Scientist: The target is a bacterial ASCH domain-containing protein, with this sequence: MKGLIIKPNWADLILSGKKTWEIRGSNTKIRGTIALIKSGTGMIFGTAVLTKSFHVTQTALDQGFRNHRIPETVEITYEKPHVWELTAVKRFEEPIPYTHPKGAVIWVNLPDELF

The starting binder is a nanobody, numbered sequentially along its chain: QVQLVESGGGLVQAGGSLRLSCAASGRTSNIFQMGWYRQAPGKQRELVAAISTGGITNYGDFVKGRFTISRGNAKNTVYLQMNSLSVEDTAVYYCAAEDDLLPPSYGDDNSEFDYWGQGTQVTVSS

Predicted starting complex, target first:
Amino acid sequence: MKGLIIKPNWADLILSGKKTWEIRGSNTKIRGTIALIKSGTGMIFGTAVLTKSFHVTQTALDQGFRNHRIPETVEITYEKPHVWELTAVKRFEEPIPYTHPKGAVIWVNLPDELF
Amino acid sequence: QVQLVESGGGLVQAGGSLRLSCAASGRTSNIFQMGWYRQAPGKQRELVAAISTGGITNYGDFVKGRFTISRGNAKNTVYLQMNSLSVEDTAVYYCAAEDDLLPPSYGDDNSEFDYWGQGTQVTVSS
């Protein structure tokens, strides 16, 4: 299973179900069930289903607060912002430790046995 | 809105040690991870070490226990203790910081880190 590394505050919004649009600077071809990792913790906090990846305009970002939960006071400076759409969030009662691959910063390959 | 200032680079003989320092200033209250990347000529930038506010560390595979990252008390300062240096460690070392308020940044820069220092040269002579 692929694990996505996410900044802790933004991961909590996803894990609560409030944030369905993870905003990234590029496209991804990864789809299906992914693990949700809080950056800097060495732990998996839940899963979600990555359903879509698409480029967005500034207008769509301005109108999309309900989905991305990024306040207007936070400037999004990506040259080509993309939505990674996440659904079917499952938050674990207890976070699961994993072995972080040395140097990994975005995606982690996780053994299916952890789940 | 965050400035990173590196210090401690320079010339050192193989087998020697250096200690790099990085101080963050400005709007630092939401920095949750700091670290070091390096780039040798003709090579891609690679993670050396990172440390979170909770003290969780991540080291590049090539470090092999030779380097230790640590965090300064009550300040947004990190240190990289570099021991047993070899000529292959010669590179520009960049301090980097990750801000929890900013959306993730990645893509062509190949990093989630939001702020970068100007870099400090480390040269290891044989």

What does the site look like?

Colleague: It is mostly loops, along with strand residues such as Ile5 and Arg24 and a helical stretch from Pro8 to Trp10. Every structure and binding effect we discuss is computed rather than measured.

Scientist: What does mutating the binder's Tyr106 to Phe, in CDR3, do?

Colleague: Removing that hydroxyl is expected to hurt. Neither this candidate nor the start, our baseline, has a reliable pose, so contacts cannot say why.

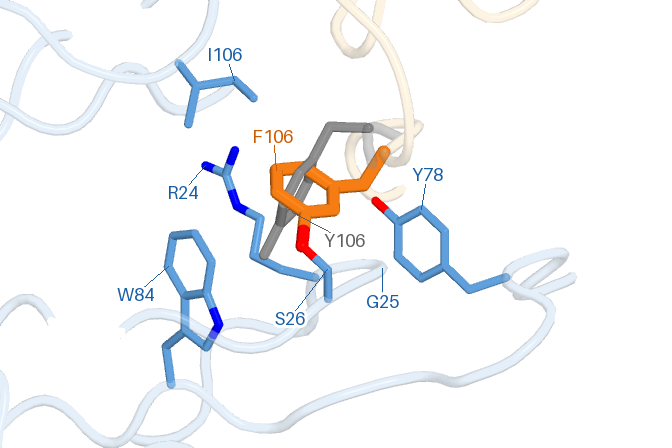
Tyr106 to Phe, with the old side chain gray, the new one orange, and target residues including Arg24, Tyr78 and Trp84 blue. In every panel, a dashed line is a polar contact in that particular model; the text counts only contacts that most of the models share.

Scientist: And Ser52 to Ile in CDR2, with Glu112 to Asp in CDR3?

Colleague: The pair is disfavored by the calculation. One adds hydrophobic bulk and the other shortens an acid, but their effects cannot be separated.

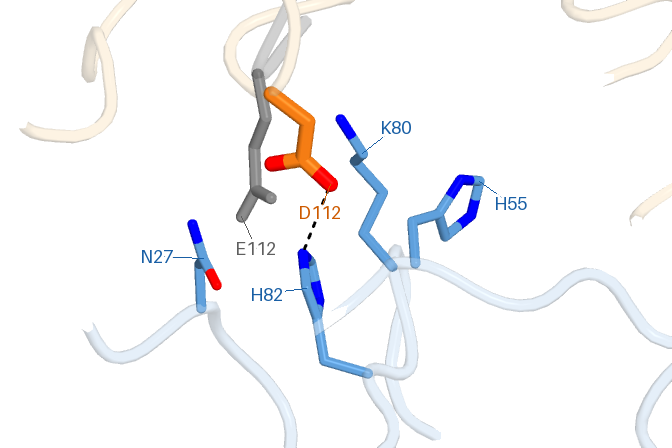
Glu112 to Asp near target Asn27, His55, Lys80 and His82, with the old binder laid onto the new pose.

Scientist: What about Gln33 to Arg, in CDR1?

Colleague: It gives a poorer predicted binder. A neutral amide becomes longer and positively charged, and the pose stays uncertain.

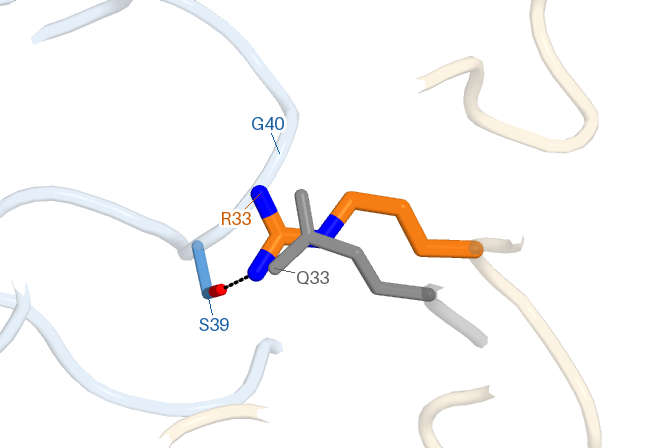
Gln33 to Arg, with target Ser39 and Gly40.

Scientist: Ser52 to Leu, on its own?

Colleague: That is predicted to be damaging. A large hydrophobic group may suit this position less than a small hydroxyl, though no dependable contacts confirm it.

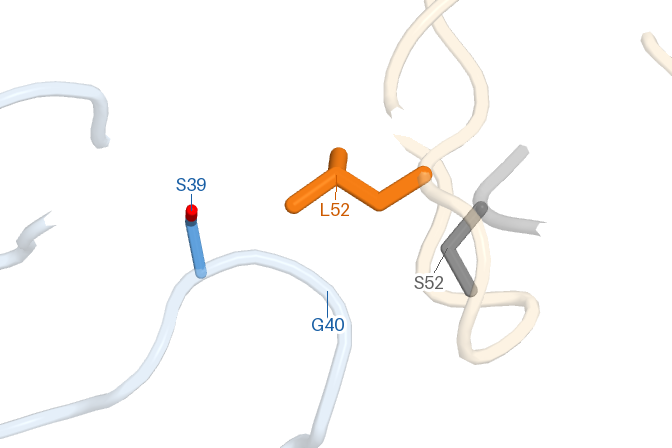
Ser52 to Leu, with target Ser39 and Gly40.

Scientist: How does Asp100 to Ser, in CDR3, fare?

Colleague: It is predicted to be tolerated. Dropping the charge brings neither a gain nor a settled pose, so the baseline stands.

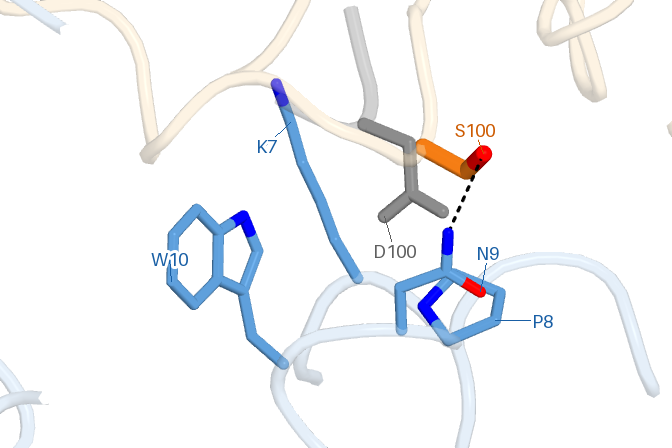
Asp100 to Ser, with target Lys7 through Trp10.

Scientist: And Tyr106 to Pro?

Colleague: It is expected to hurt. Proline removes the aromatic ring and restricts the backbone, but the model is too uncertain to blame either.

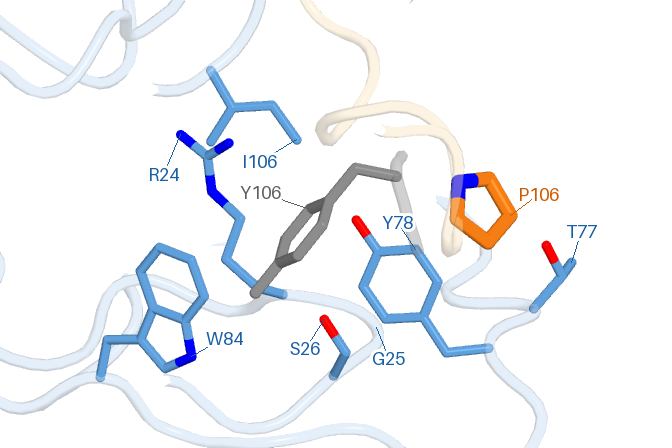
Tyr106 to Pro, near target Arg24, Tyr78 and Trp84.

Scientist: What of Tyr59 to Asp in CDR2, together with Glu112 to Trp?

Colleague: This candidate is a poorer predicted binder. It trades an aromatic for an acid and an acid for an aromatic, leaving no trustworthy interface to interpret.

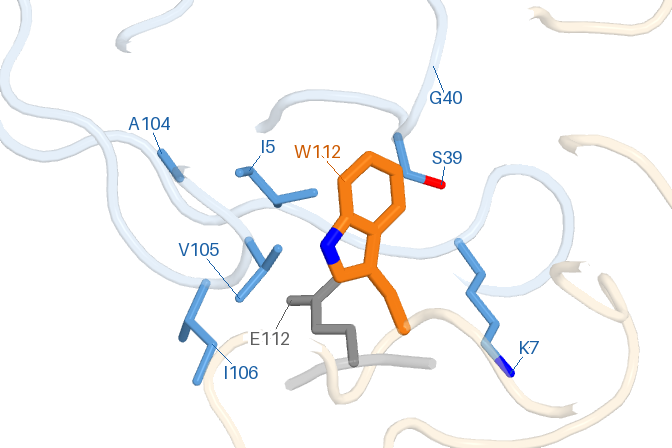
Glu112 to Trp, near target Ile5, Lys7 and Ile106.

Scientist: Asn58 to Thr, in CDR2?

Colleague: The calculation disfavors it. The amide becomes a shorter, branched alcohol, and the binder's placement remains unresolved.

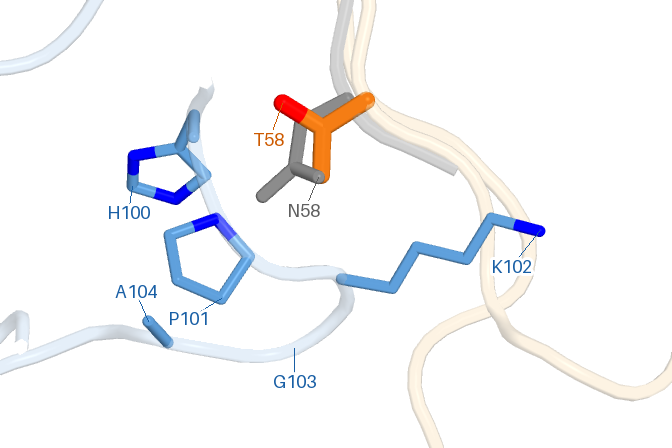
Asn58 to Thr, with target His100 through Ala104.

Scientist: How about Ser52 to Gln, plus Leu102 to Thr in CDR3?

Colleague: Together they are predicted to be damaging. One lengthens a polar side chain and the other reduces hydrophobic surface, again without a reliable pose. The start remains the baseline.

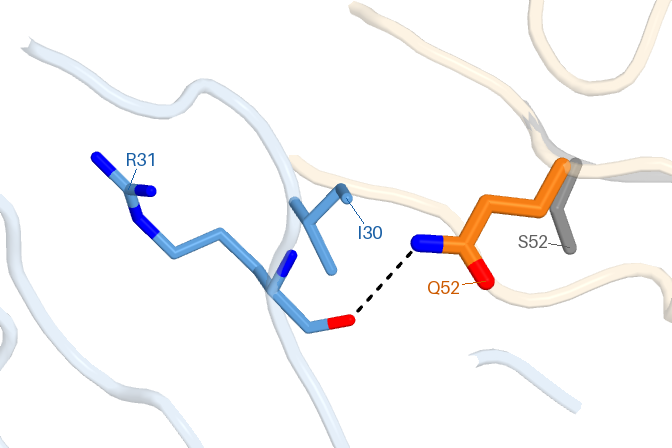
Ser52 to Gln near target Ile30 and Arg31, with the old binder laid onto the new pose.

Scientist: And Glu112 to Leu?

Colleague: It is predicted to be advantageous and becomes the baseline. The pose is now credible, with Leu112 resting against the target's Ile5. That hydrophobic strand residue plausibly suits an aliphatic neighbour better than a carboxylate, which is costly to remove from water.

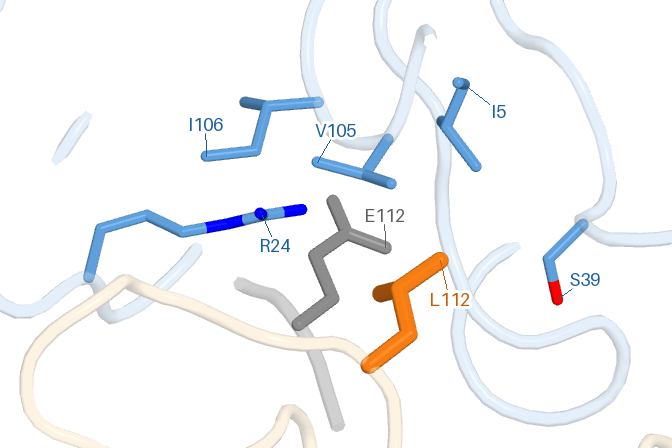
Glu112 to Leu, near target Ile5, Val105 and Ile106.

Scientist: From there, what does Tyr106 to Glu do?

Colleague: It is expected to hurt. The tyrosine lies against target Val74, Ile76 and Tyr78, whereas glutamate only grazes Thr77 and Tyr78. Binder Leu47 and Pro103 also lose contact with target Gly103 and Ile70 respectively, and binder Asp100 loses a hydrogen bond to Asn9, so the cost may be spread across the interface.

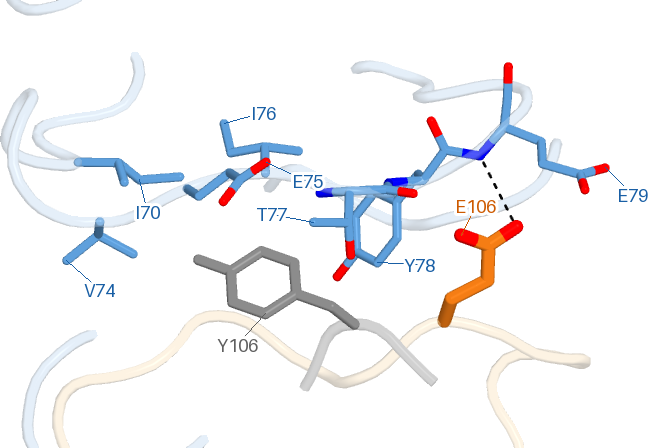
Tyr106 to Glu, near target Val74, Ile76 and Tyr78.

Scientist: What about Asp100 to His?

Colleague: It is predicted to be tolerated, but is not carried forward. Aspartate sits against target Pro8 and Asn9 and hydrogen-bonds to the latter, while histidine merely brushes them and Lys7. The contacts do not explain why that loss is harmless.

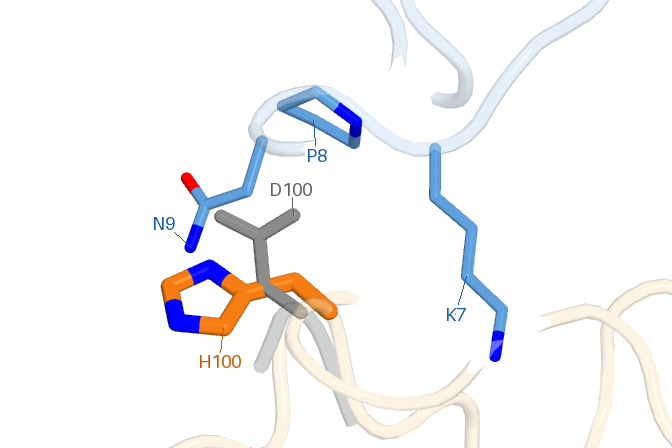
Asp100 to His, with target Lys7, Pro8 and Asn9.

Scientist: And Tyr106 to Arg with Asn110 to Phe, both in CDR3?

Colleague: This is a far better predicted binder, and both mutations join the baseline. Yet arginine gives up the tyrosine's packing and only skims target Thr77 and Tyr78. Phe110 likewise trades asparagine's packing against target Ile106 for faint contact with it and Val105.

The gains appear elsewhere: binder Gln33 hydrogen-bonds to target Ser39, and binder Leu47 and Leu102 meet target Val105 and Val74 respectively. The pair may help the whole nanobody seat better, but neither mutation can take the credit alone.

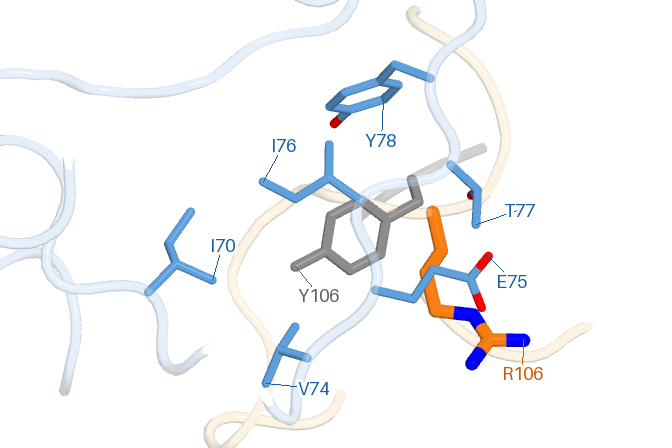
Tyr106 to Arg, near target Val74, Ile76, Thr77 and Tyr78.

Scientist: What does Asp100 to Ser do on this baseline?

Colleague: Here it is predicted to be very damaging. Aspartate lies against target Pro8 and Asn9, hydrogen-bonds to Asn9, and bonds to Trp10 through its backbone. Serine keeps only glancing contacts. Binder Phe32 also leaves target Ser39, and binder Ser105 loses its backbone pairing with Thr77. Since serine and histidine are tolerated on earlier baselines, the aspartate's value seems to depend on the surrounding loop.

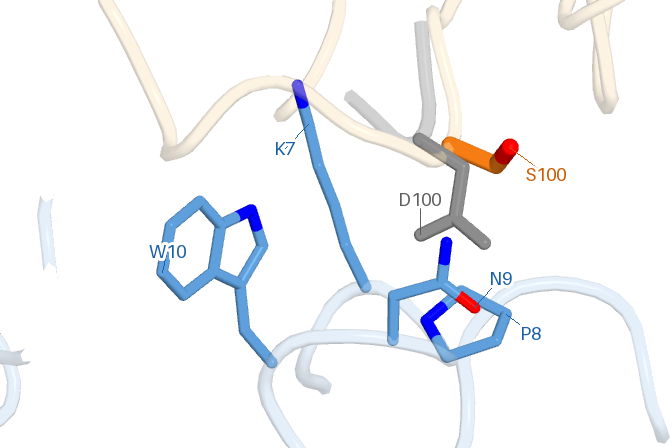
Asp100 to Ser, with target Lys7, Pro8, Asn9 and Trp10.

Scientist: And Ser105 to Asp, in CDR3?

Colleague: The calculation strongly disfavors it. Serine fits against target Ile76 while its backbone hydrogen-bonds to Thr77 and Tyr78; aspartate keeps only the Tyr78 bond. Binder Phe32, Leu47 and Asp100 also lose their respective links to Ser39, Val105 and Trp10. A larger, charged group beside Ile76 may displace the loop.

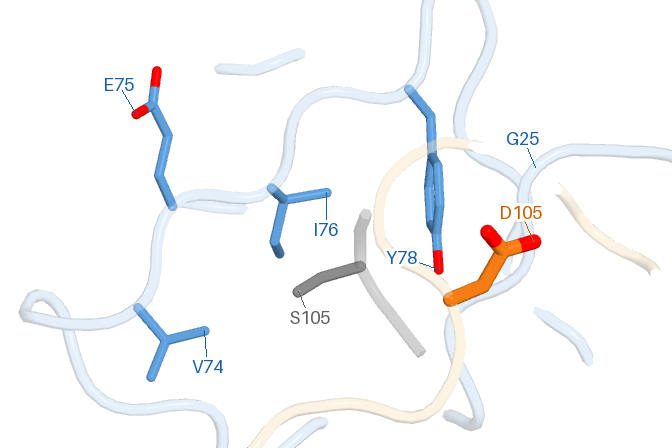
Ser105 to Asp, near target Glu75, Ile76 and Tyr78.

Scientist: How does Phe32 to Ile, in CDR1, fare?

Colleague: It is expected to help, and is carried forward. Phenylalanine contacts target Lys7, Pro8 and Ser39, while isoleucine keeps only Pro8, and binder Leu102 comes away from Val74. A smaller side chain may fit more easily, but the contacts alone do not explain the gain.

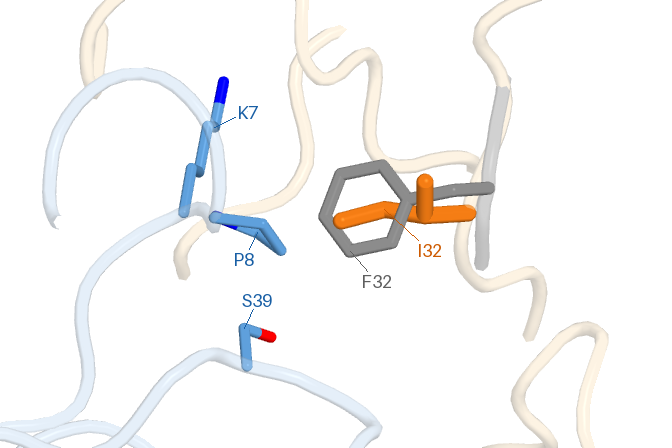
Phe32 to Ile, with target Lys7, Pro8 and Ser39.

Scientist: What about Arg106 to Tyr, combined with Leu112 to Arg?

Colleague: That is a much poorer predicted binder. Either residue at 106 hardly reaches target Tyr78. Leu112, however, nestles among target Ile5, Lys7 and Ile106, whereas arginine shifts to Val105, touching it and hydrogen-bonding to its backbone. Binder Ser105 also loses its bond to Thr77. Lost hydrophobic packing is a likely cause, though the pair leaves that unproven.

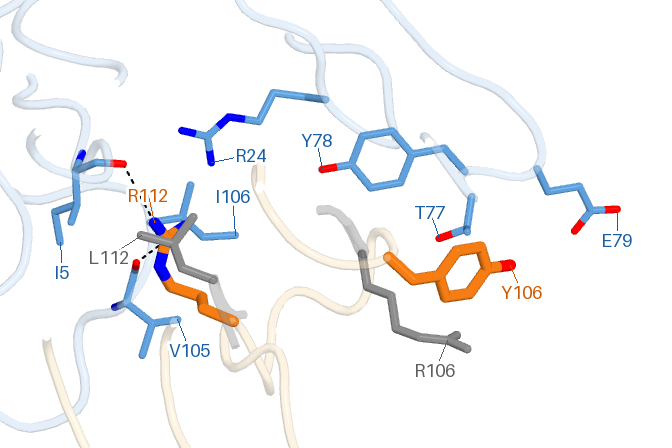
Leu112 to Arg and Arg106 to Tyr, near target Ile5, Tyr78, Val105 and Ile106.

Scientist: And Tyr59 to Lys?

Colleague: It is predicted to be tolerated, and the baseline stays. Both residues hydrogen-bond to target Gly103 backbone to backbone, which probably makes the side chain less important. Binder Ser105 loses its Thr77 bond here too, without evident cost.

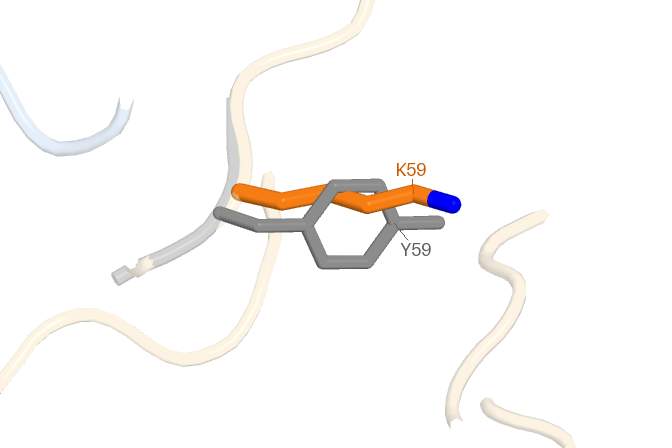
Tyr59 to Lys, with no target residue close enough to draw.

Scientist: Which candidate comes out best overall?

Colleague: The one carrying Phe32 to Ile, Tyr106 to Arg, Asn110 to Phe and Glu112 to Leu. It is a far better predicted binder than the start, with a confidently modelled interface. Its sequence is: QVQLVESGGGLVQAGGSLRLSCAASGRTSNIIQMGWYRQAPGKQRELVAAISTGGITNYGDFVKGRFTISRGNAKNTVYLQMNSLSVEDTAVYYCAAEDDLLPPSRGDDFSLFDYWGQGTQVTVSS

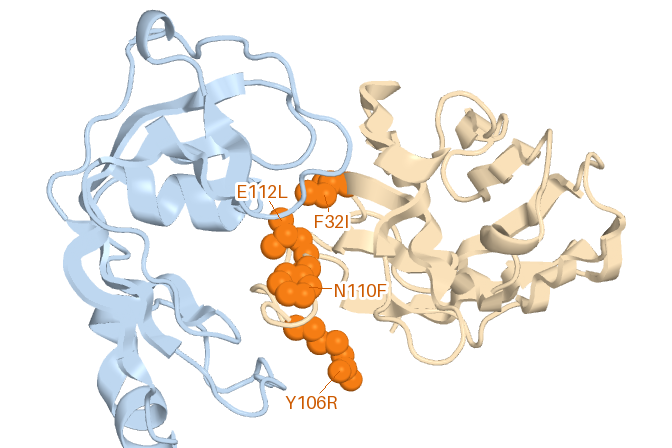
The final complex, with the target pale blue, the binder pale orange, and side chains that differ from the start as orange spheres.

Scientist: So what does this target want from a binder?

Colleague: The predictions favor an interface led by CDR3: an aliphatic leucine at 112 against target Ile5 and Ile106, aspartate at 100 bonding to target Asn9, and a small serine at 105 whose backbone meets target Thr77 and Tyr78. Binder Pro103 covers target Trp10, Ile70 and Val74, and binder Asp114 forms a salt bridge with Lys7, though no candidate varies either. Arg106 and Phe110 are favored as a pair, despite little direct contact.

Around that loop, the calculation prefers isoleucine to phenylalanine at 32, beside target Pro8. It also favors keeping the binder's neutral, polar Gln33, Ser52 and Asn58, which hydrogen-bond to target Ser39, Gly40 and the Gly103 loop respectively, although their substitutions are judged only without a reliable pose.

The predictions argue against charge at 112, an acid at 105 or 106, bulk at 52, and serine at 100 once the rest of this CDR3 is in place.